# Designing a minibinder for a DUF3263 protein

The target is a DUF3263 domain-containing protein from Actinomycetes. Its binding site is largely helical, with hydrophobic side chains bordered by charged and aromatic ones.

Target sequence: MSAQTATFRGMGTMGVLGVRDHMMLQLEDTWWKYARAKETVVRERFAMSPTRYYQAVNVLIDRPEALAAYPLLVRRLRRLRDERRRQRAAAR

Starting binder, 94 residues: MDEETLRELYEILERLGGPPSPEQFRLLFRFQDIVYERLEAAGVPEARIRRIAIEVLRRIWRVAEALGAGDEEALERAKADLRRYVERLAREVA

Backbone model:
Amino acid sequence: MSAQTATFRGMGTMGVLGVRDHMMLQLEDTWWKYARAKETVVRERFAMSPTRYYQAVNVLIDRPEALAAYPLLVRRLRRLRDERRRQRAAAR
Amino acid sequence: MDEETLRELYEILERLGGPPSPEQFRLLFRFQDIVYERLEAAGVPEARIRRIAIEVLRRIWRVAEALGAGDEEALERAKADLRRYVERLAREVA
Repeated sequence: MSAQTATFRGMGTMGVLGVRDHMMLQLEDTWWKYARAKETVVRERFAMSPTRYYQAVNVLIDRPEALAAYPLLVRRLRRLRDERRRQRAAAR
Repeated sequence: MDEETLRELYEILERLGGPPSPEQFRLLFRFQDIVYERLEAAGVPEARIRRIAIEVLRRIWRVAEALGAGDEEALERAKADLRRYVERLAREVA
């Protein structure tokens, strides 16, 4: 109830992206090359396993607020997710 | 790191402030990208670059938290810590 009430008050401005959401999106944009550094900081700041973190990213990029704030990044991340899913389906 | 790189990093630090926004968070990660690029160009071993990346990202996170909280004093402390860290890198990796 409370989160939905807050969303209605903010309708038409920014979505409810917190610092953690912004950082998650930026981490996904910047550092496939140094995955171990990313994993260390993700554990420290998100308290998540890699599996849970990845699932949270997939949920986040489907939120309208994320697309509104990071249109090019979110579209790219959605495309990469869909490509991986197609490749996995094609690999038999 | 050379003097032009430090100047670019200082310019980013000066621009960090005000309400949190996608542009502010992008500047933080641009900072990290610049550090990485210069360390790679300088031939720093990958294991050391990885350790440095963790330290820079920890400090960037504190800046991000201060931006999100609107805590200007914490923001200036976090920026100063990040600045001191890269100045140390410039002397050690030069």

Binder helices 2 and 3 initially cover target M23, L27 and V41, with helix 2 reaching target Y70 and helix 3 meeting target E44 and R45. Every structure and binding outcome here is a computational prediction, not a measurement. Each round mutates the reference, meaning the best design so far, and is judged against it.

## Round 1

Problem: Binder F29, in helix 2, rests against target M23, Q26 and L27. Suppose someone swaps in F29G. Would that be an upgrade for binding?

Solution: No, a predicted downgrade. Glycine only grazes target Q26. Removing the ring probably leaves a hydrophobic patch uncovered.

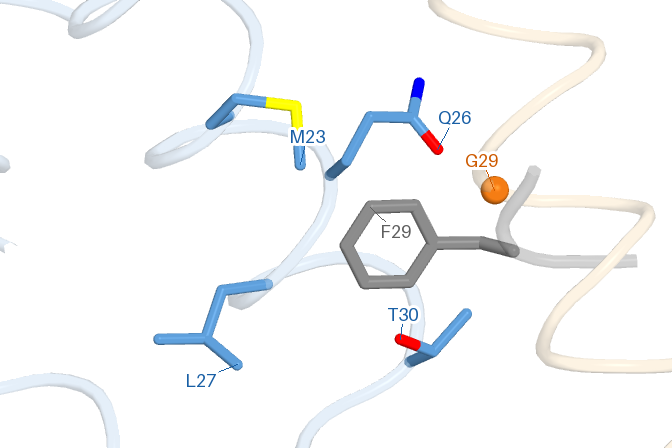
F29G beside target M23, Q26 and L27, with the old side chain gray, the new residue orange and target residues blue. Here and below, any dashes link polar atoms that lie close in one sampled model; some don't hold up in repeat predictions, and the text doesn't count them.

## Round 2

Problem: Binder L57, in helix 3, touches target L27 and V41. Comment on whether L57Q favours or disfavours binding.

Solution: It disfavours binding in the model. The binder shifts, and Q57 keeps target V41 but loses L27. A polar amide seems a poor substitute for leucine in these surroundings.

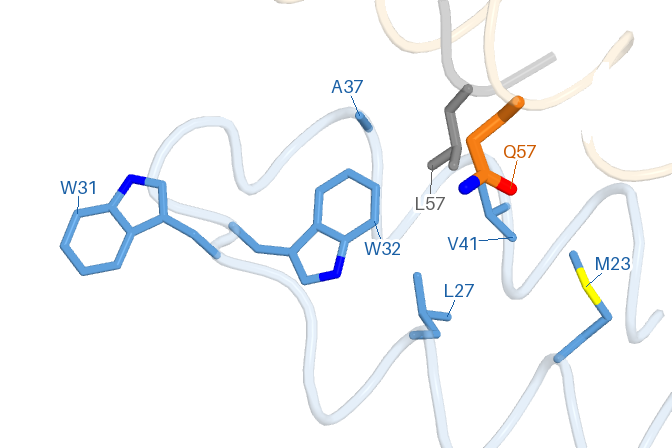
L57Q beside target L27, W31 and V41.

## Round 3

Problem: Binder E40, in helix 2, has no steady partner. In helix 3, E65 forms a salt bridge with target R45, and G68 grazes target V19. Does E40K+E65D+G68N improve complementarity?

Solution: No, predicted binding worsens greatly, and no reliable pose emerges. The shorter aspartate may fail to reach target R45, but any of the mutations could be responsible.

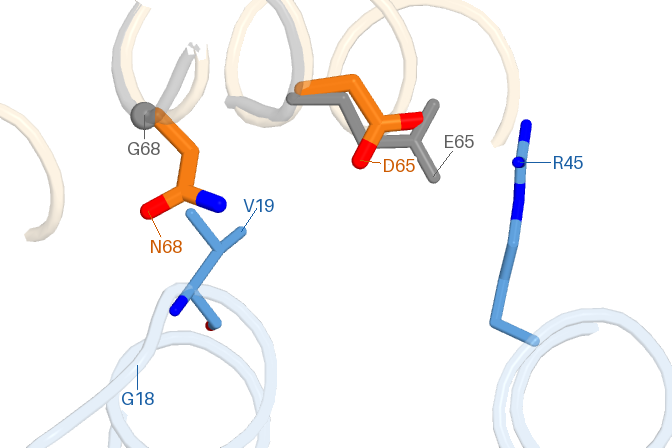
G68N and E65D, laid onto the earlier pose, near target V19 and R45.

## Round 4

Problem: Binder R26, in helix 2, brushes target Q26 and Y70. In helix 3, R62 lies near the like-charged target R45, which pairs with binder E65. Is R26Q+R62M+E65A a stronger binder?

Solution: No, it is predicted to be far weaker and cannot be placed with confidence. Losing the salt bridge may outweigh any relief from repulsion, though these effects are not separated.

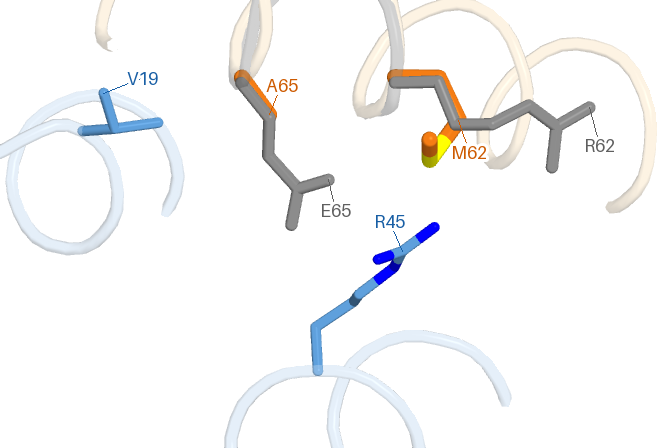
E65A and R62M, laid onto the earlier pose, near target V19 and R45.

## Round 5

Problem: Suppose E65K alone replaces the binder's partner for target R45. Would that be an upgrade?

Solution: No, a large predicted downgrade, with no dependable pose. Lysine probably turns attraction to target R45 into repulsion.

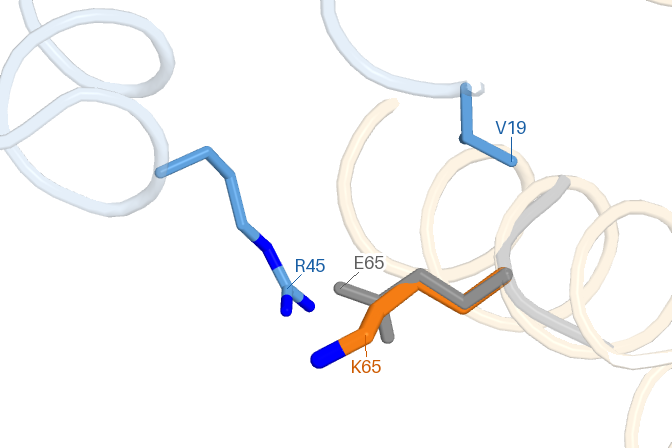
E65K, laid onto the earlier pose, near target V19 and R45.

## Round 6

Problem: Binder A64, in helix 3, sits against target M23. Comment on whether A64I favours or disfavours binding.

Solution: It strongly disfavours predicted binding, leaving the pose uncertain. Branched isoleucine probably crowds a space that suits alanine's methyl group.

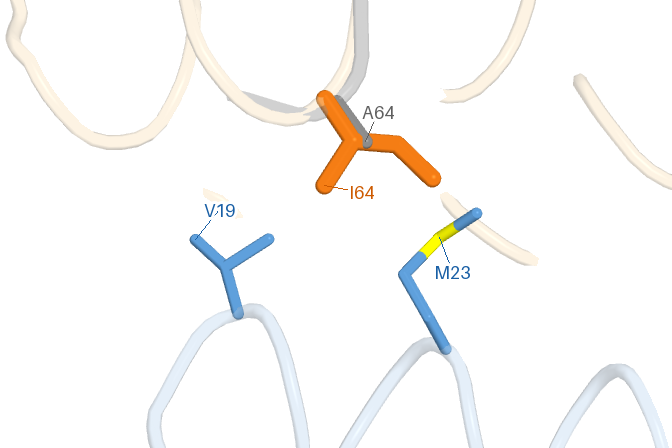
A64I, laid onto the earlier pose, near target V19 and M23.

## Round 7

Problem: Binder E40 lacks a steady contact, while R58 and E65 in helix 3 form salt bridges with target E44 and R45. Does E40R+R58Q+E65V improve complementarity?

Solution: No, computed binding worsens sharply, with no convincing placement. Removing both salt bridges is a plausible cause, although no single mutation can be blamed.

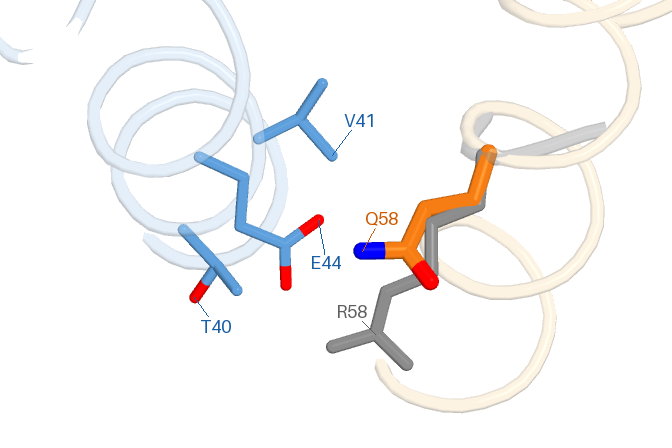
R58Q, laid onto the earlier pose, near target T40, V41 and E44.

## Round 8

Problem: Binder D33, in helix 2, makes glancing contact with target T30. Is the D33R variant a stronger binder?

Solution: Yes, it is predicted to be stronger, and it becomes the reference. R33 has no steady partner, though binder R26 now leans on target Y70. The contacts do not clearly explain the gain.

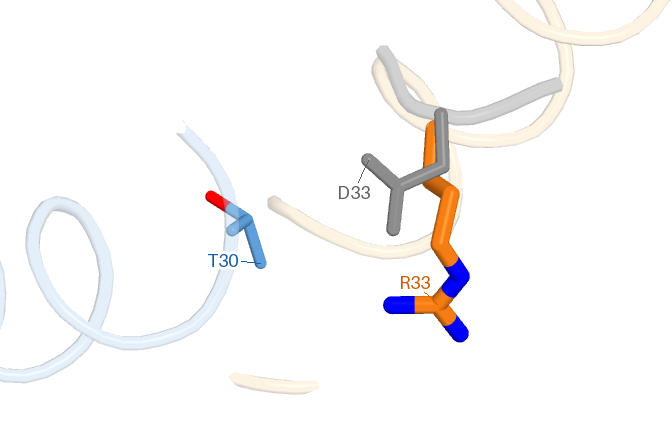
D33R beside target T30.

## Round 9

Problem: In binder helix 2, P22 touches target H22, A69 and Y70, and F25 touches target V19, H22 and M23. Binder L57 meets target L27, W31 and V41. Would swapping in P22F+F25I+L57Q be an upgrade?

Solution: No, a large predicted downgrade, without a trustworthy pose. Reshaping two helix 2 contacts may compound the cost that L57Q shows alone.

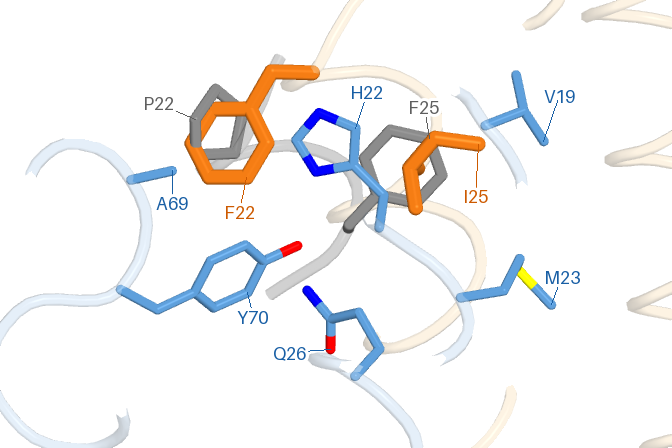
P22F and F25I among target V19, H22, M23, A69 and Y70.

## Round 10

Problem: Binder F25 lies against target V19, H22 and M23. Comment on whether F25L favours or disfavours binding.

Solution: It strongly disfavours modelled binding. The leucine keeps only target H22, binder P22 loses target A69 and Y70, and binder R26 also loses Y70. The ring's size and shape apparently help seat this end of helix 2.

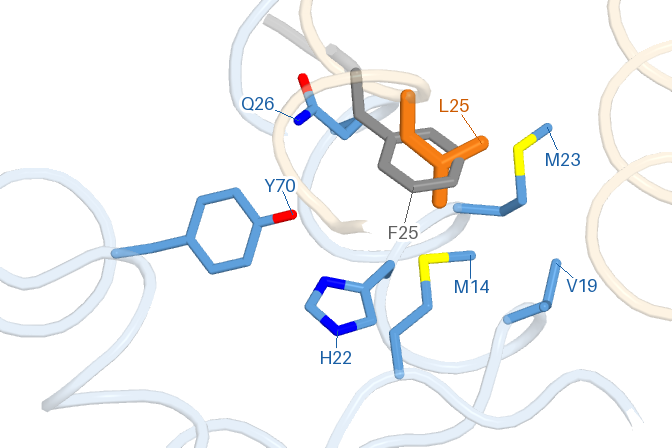
F25L beside target V19, H22 and M23.

## Round 11

Problem: In binder helix 3, R50 touches target Y34, L57 meets target L27, W31 and V41, and E65 pairs with target R45. Does R50E+L57Q+E65Q improve complementarity?

Solution: No, predicted binding is about unchanged, so the reference stays. E50 touches target Y34 and A37, Q57 keeps target W31 and V41, and Q65 merely brushes target V19. Helix 2 also trades contacts. Gains and losses may cancel, and this combination tolerates losing the salt bridge.

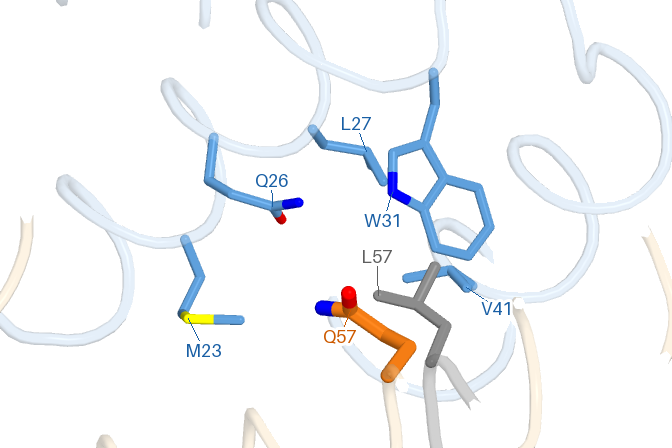
L57Q beside target L27, W31 and V41.

## Round 12

Problem: Binder R50 rests on target Y34. Is the variant with just R50E added a stronger binder?

Solution: Yes, stronger by prediction, so R50E joins D33R in the reference. E50 contacts target Y34 and R36 and hydrogen-bonds to the backbone of target R36 and A37. A carboxylate likely suits these backbone NH groups and the nearby positive charge.

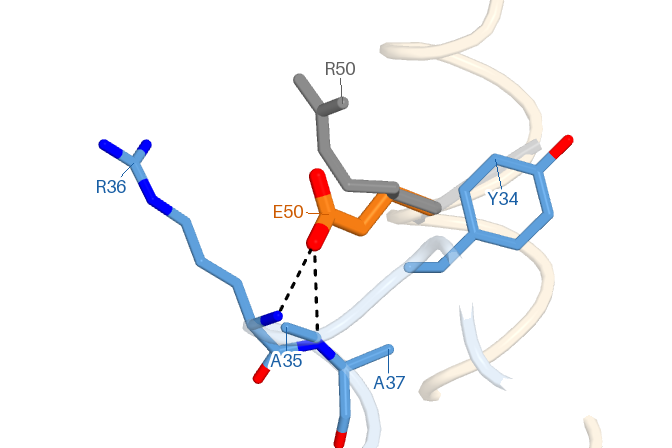
R50E beside target Y34, R36 and A37.

## Round 13

Problem: Binder F29 covers target M23, Q26 and L27. Binder Y36, in helix 2, now touches target W32, and binder L57 meets target W32 and V41. Suppose someone swaps in F29G+Y36H+L57Q. Would that be an upgrade?

Solution: Yes, a predicted upgrade, and all three enter the reference. G29 skims target Q26 and T30, H36 meets target W31 and Y34, and Q57 meets target W31 and V41. Binder Q32 and A53 also gain target W31, while binder E50 loses target R36.

F29G and L57Q each hurt alone in the starting design, but here they may help make room for target W31. Y36H is not tested alone and the background has changed, so no single mutation earns the credit.

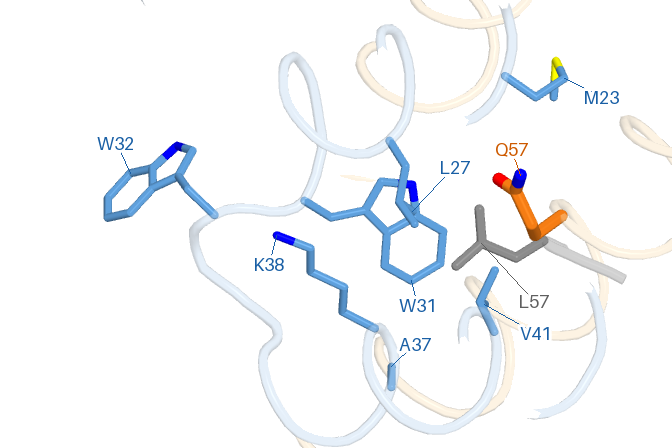
L57Q among target L27, W31, W32 and V41.

## Round 14

Problem: Binder I54, in helix 3, contacts target A37 and T40. Comment on whether I54P favours or disfavours binding.

Solution: It disfavours predicted binding. P54 touches target W31 and A37 but not T40, and binder P22 loses target A69 and Y70. Proline lacks a backbone NH and may distort the helix.

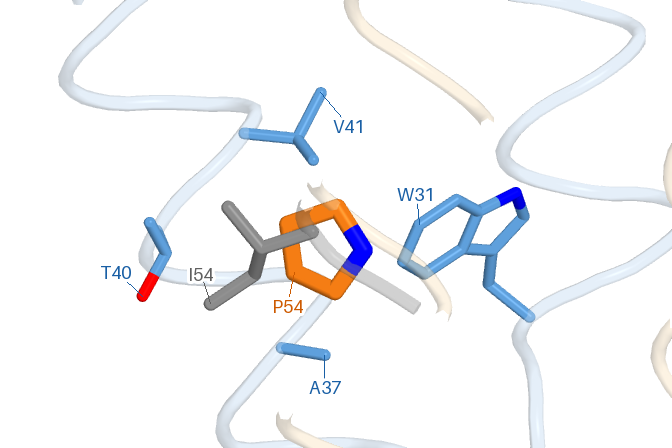
I54P beside target W31, A37 and T40.

## Round 15

Problem: Binder Q57 sits against target W31 and V41. Does Q57R improve complementarity?

Solution: No, modelled binding worsens greatly. R57 adds contacts with target M23 and L27, including a hydrogen bond to the M23 backbone, but binder P22 loses target A69 and Y70. Burying a long, charged side chain probably costs more than the new contacts repay.

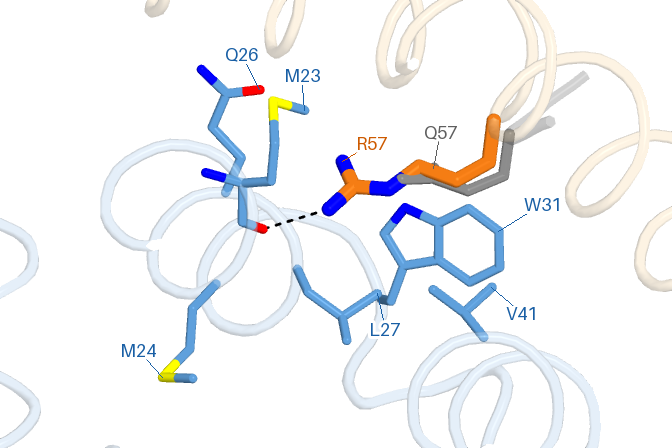
Q57R among target M23, L27, W31 and V41.

## Round 16

Problem: Binder R26 touches target Y70, binder Q32 in helix 2 touches target T30 and W31, and binder I54 touches target A37 and T40. Is R26Y+Q32N+I54L a stronger binder?

Solution: No, it is predicted to be far weaker. Y26 meets target A69 and Y70 and hydrogen-bonds to the A69 backbone, while binder P22 loses both. N32 keeps the same partners, and L54 loses target A37. Tyrosine may displace P22, but its effect is not isolated.

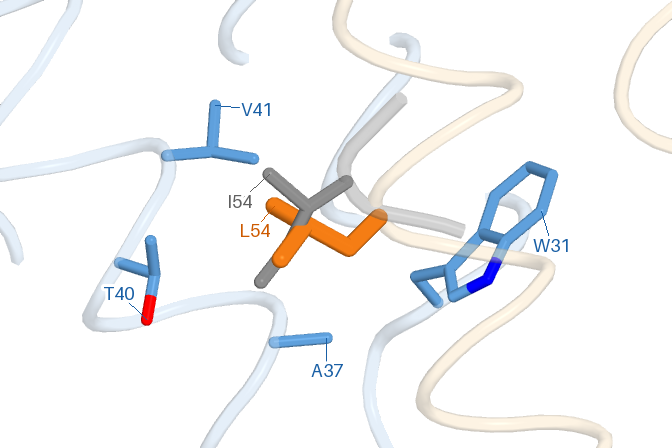
I54L beside target W31, A37 and T40.

## Round 17

Problem: Binder F25 rests on target V19 and H22. Suppose someone swaps in F25E. Would that be an upgrade?

Solution: No, a large predicted downgrade, with no reliable pose. Glutamate probably forfeits the ring's packing while putting a charge against a largely nonpolar surface.

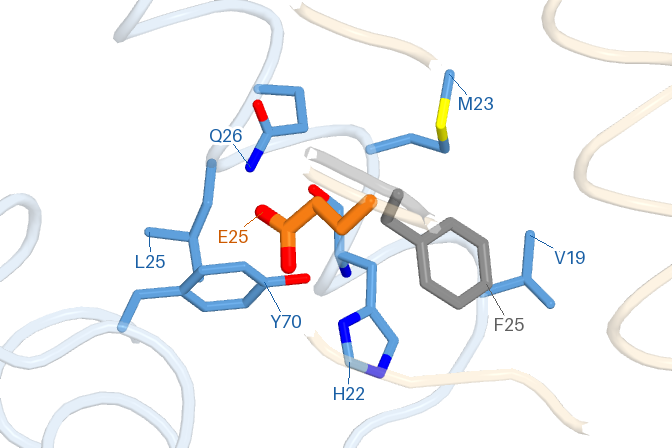
F25E, laid onto the earlier pose, near target V19, H22 and M23.

## What this target wants from a binder

The best design comes from round 13 and carries F29G+D33R+Y36H+R50E+L57Q. It is predicted to bind far better than the start, with a confidently modelled interface.

Final sequence: MDEETLRELYEILERLGGPPSPEQFRLLGRFQRIVHERLEAAGVPEARIERIAIEVQRRIWRVAEALGAGDEEALERAKADLRRYVERLAREVA

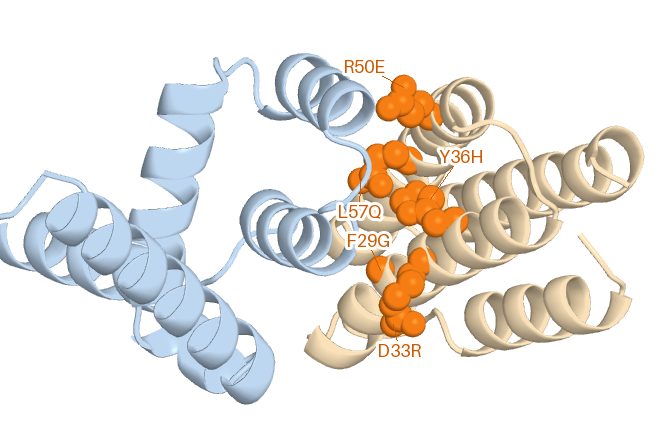
The final complex, with the target pale blue, the binder pale orange and side chains that differ from the start as orange spheres.

At one end of the interface, the predictions favour phenylalanine at binder position 25 against target V19 and H22, with binder P22 and R26 on target Y70. Nearby, a small A64 and a bulky W61, which is never varied, cover target M23.

In the middle, they favour binder Q32, H36, A53 and Q57 around target W31, with G29 and Q57 supported only in combination. Near target Y34 and A37, binder position 50 does better as glutamate than as arginine. Binder R33 is also favoured, for unclear reasons. Binder E40, R58 and E65 supply opposite charges for target K33, E44 and R45, respectively.

The predictions argue against leucine or glutamate at binder position 25, proline at 54, arginine at 57, isoleucine at 64 and lysine at 65. They also suggest judging each mutation in its setting, since one that hurts alone can belong to a better combination.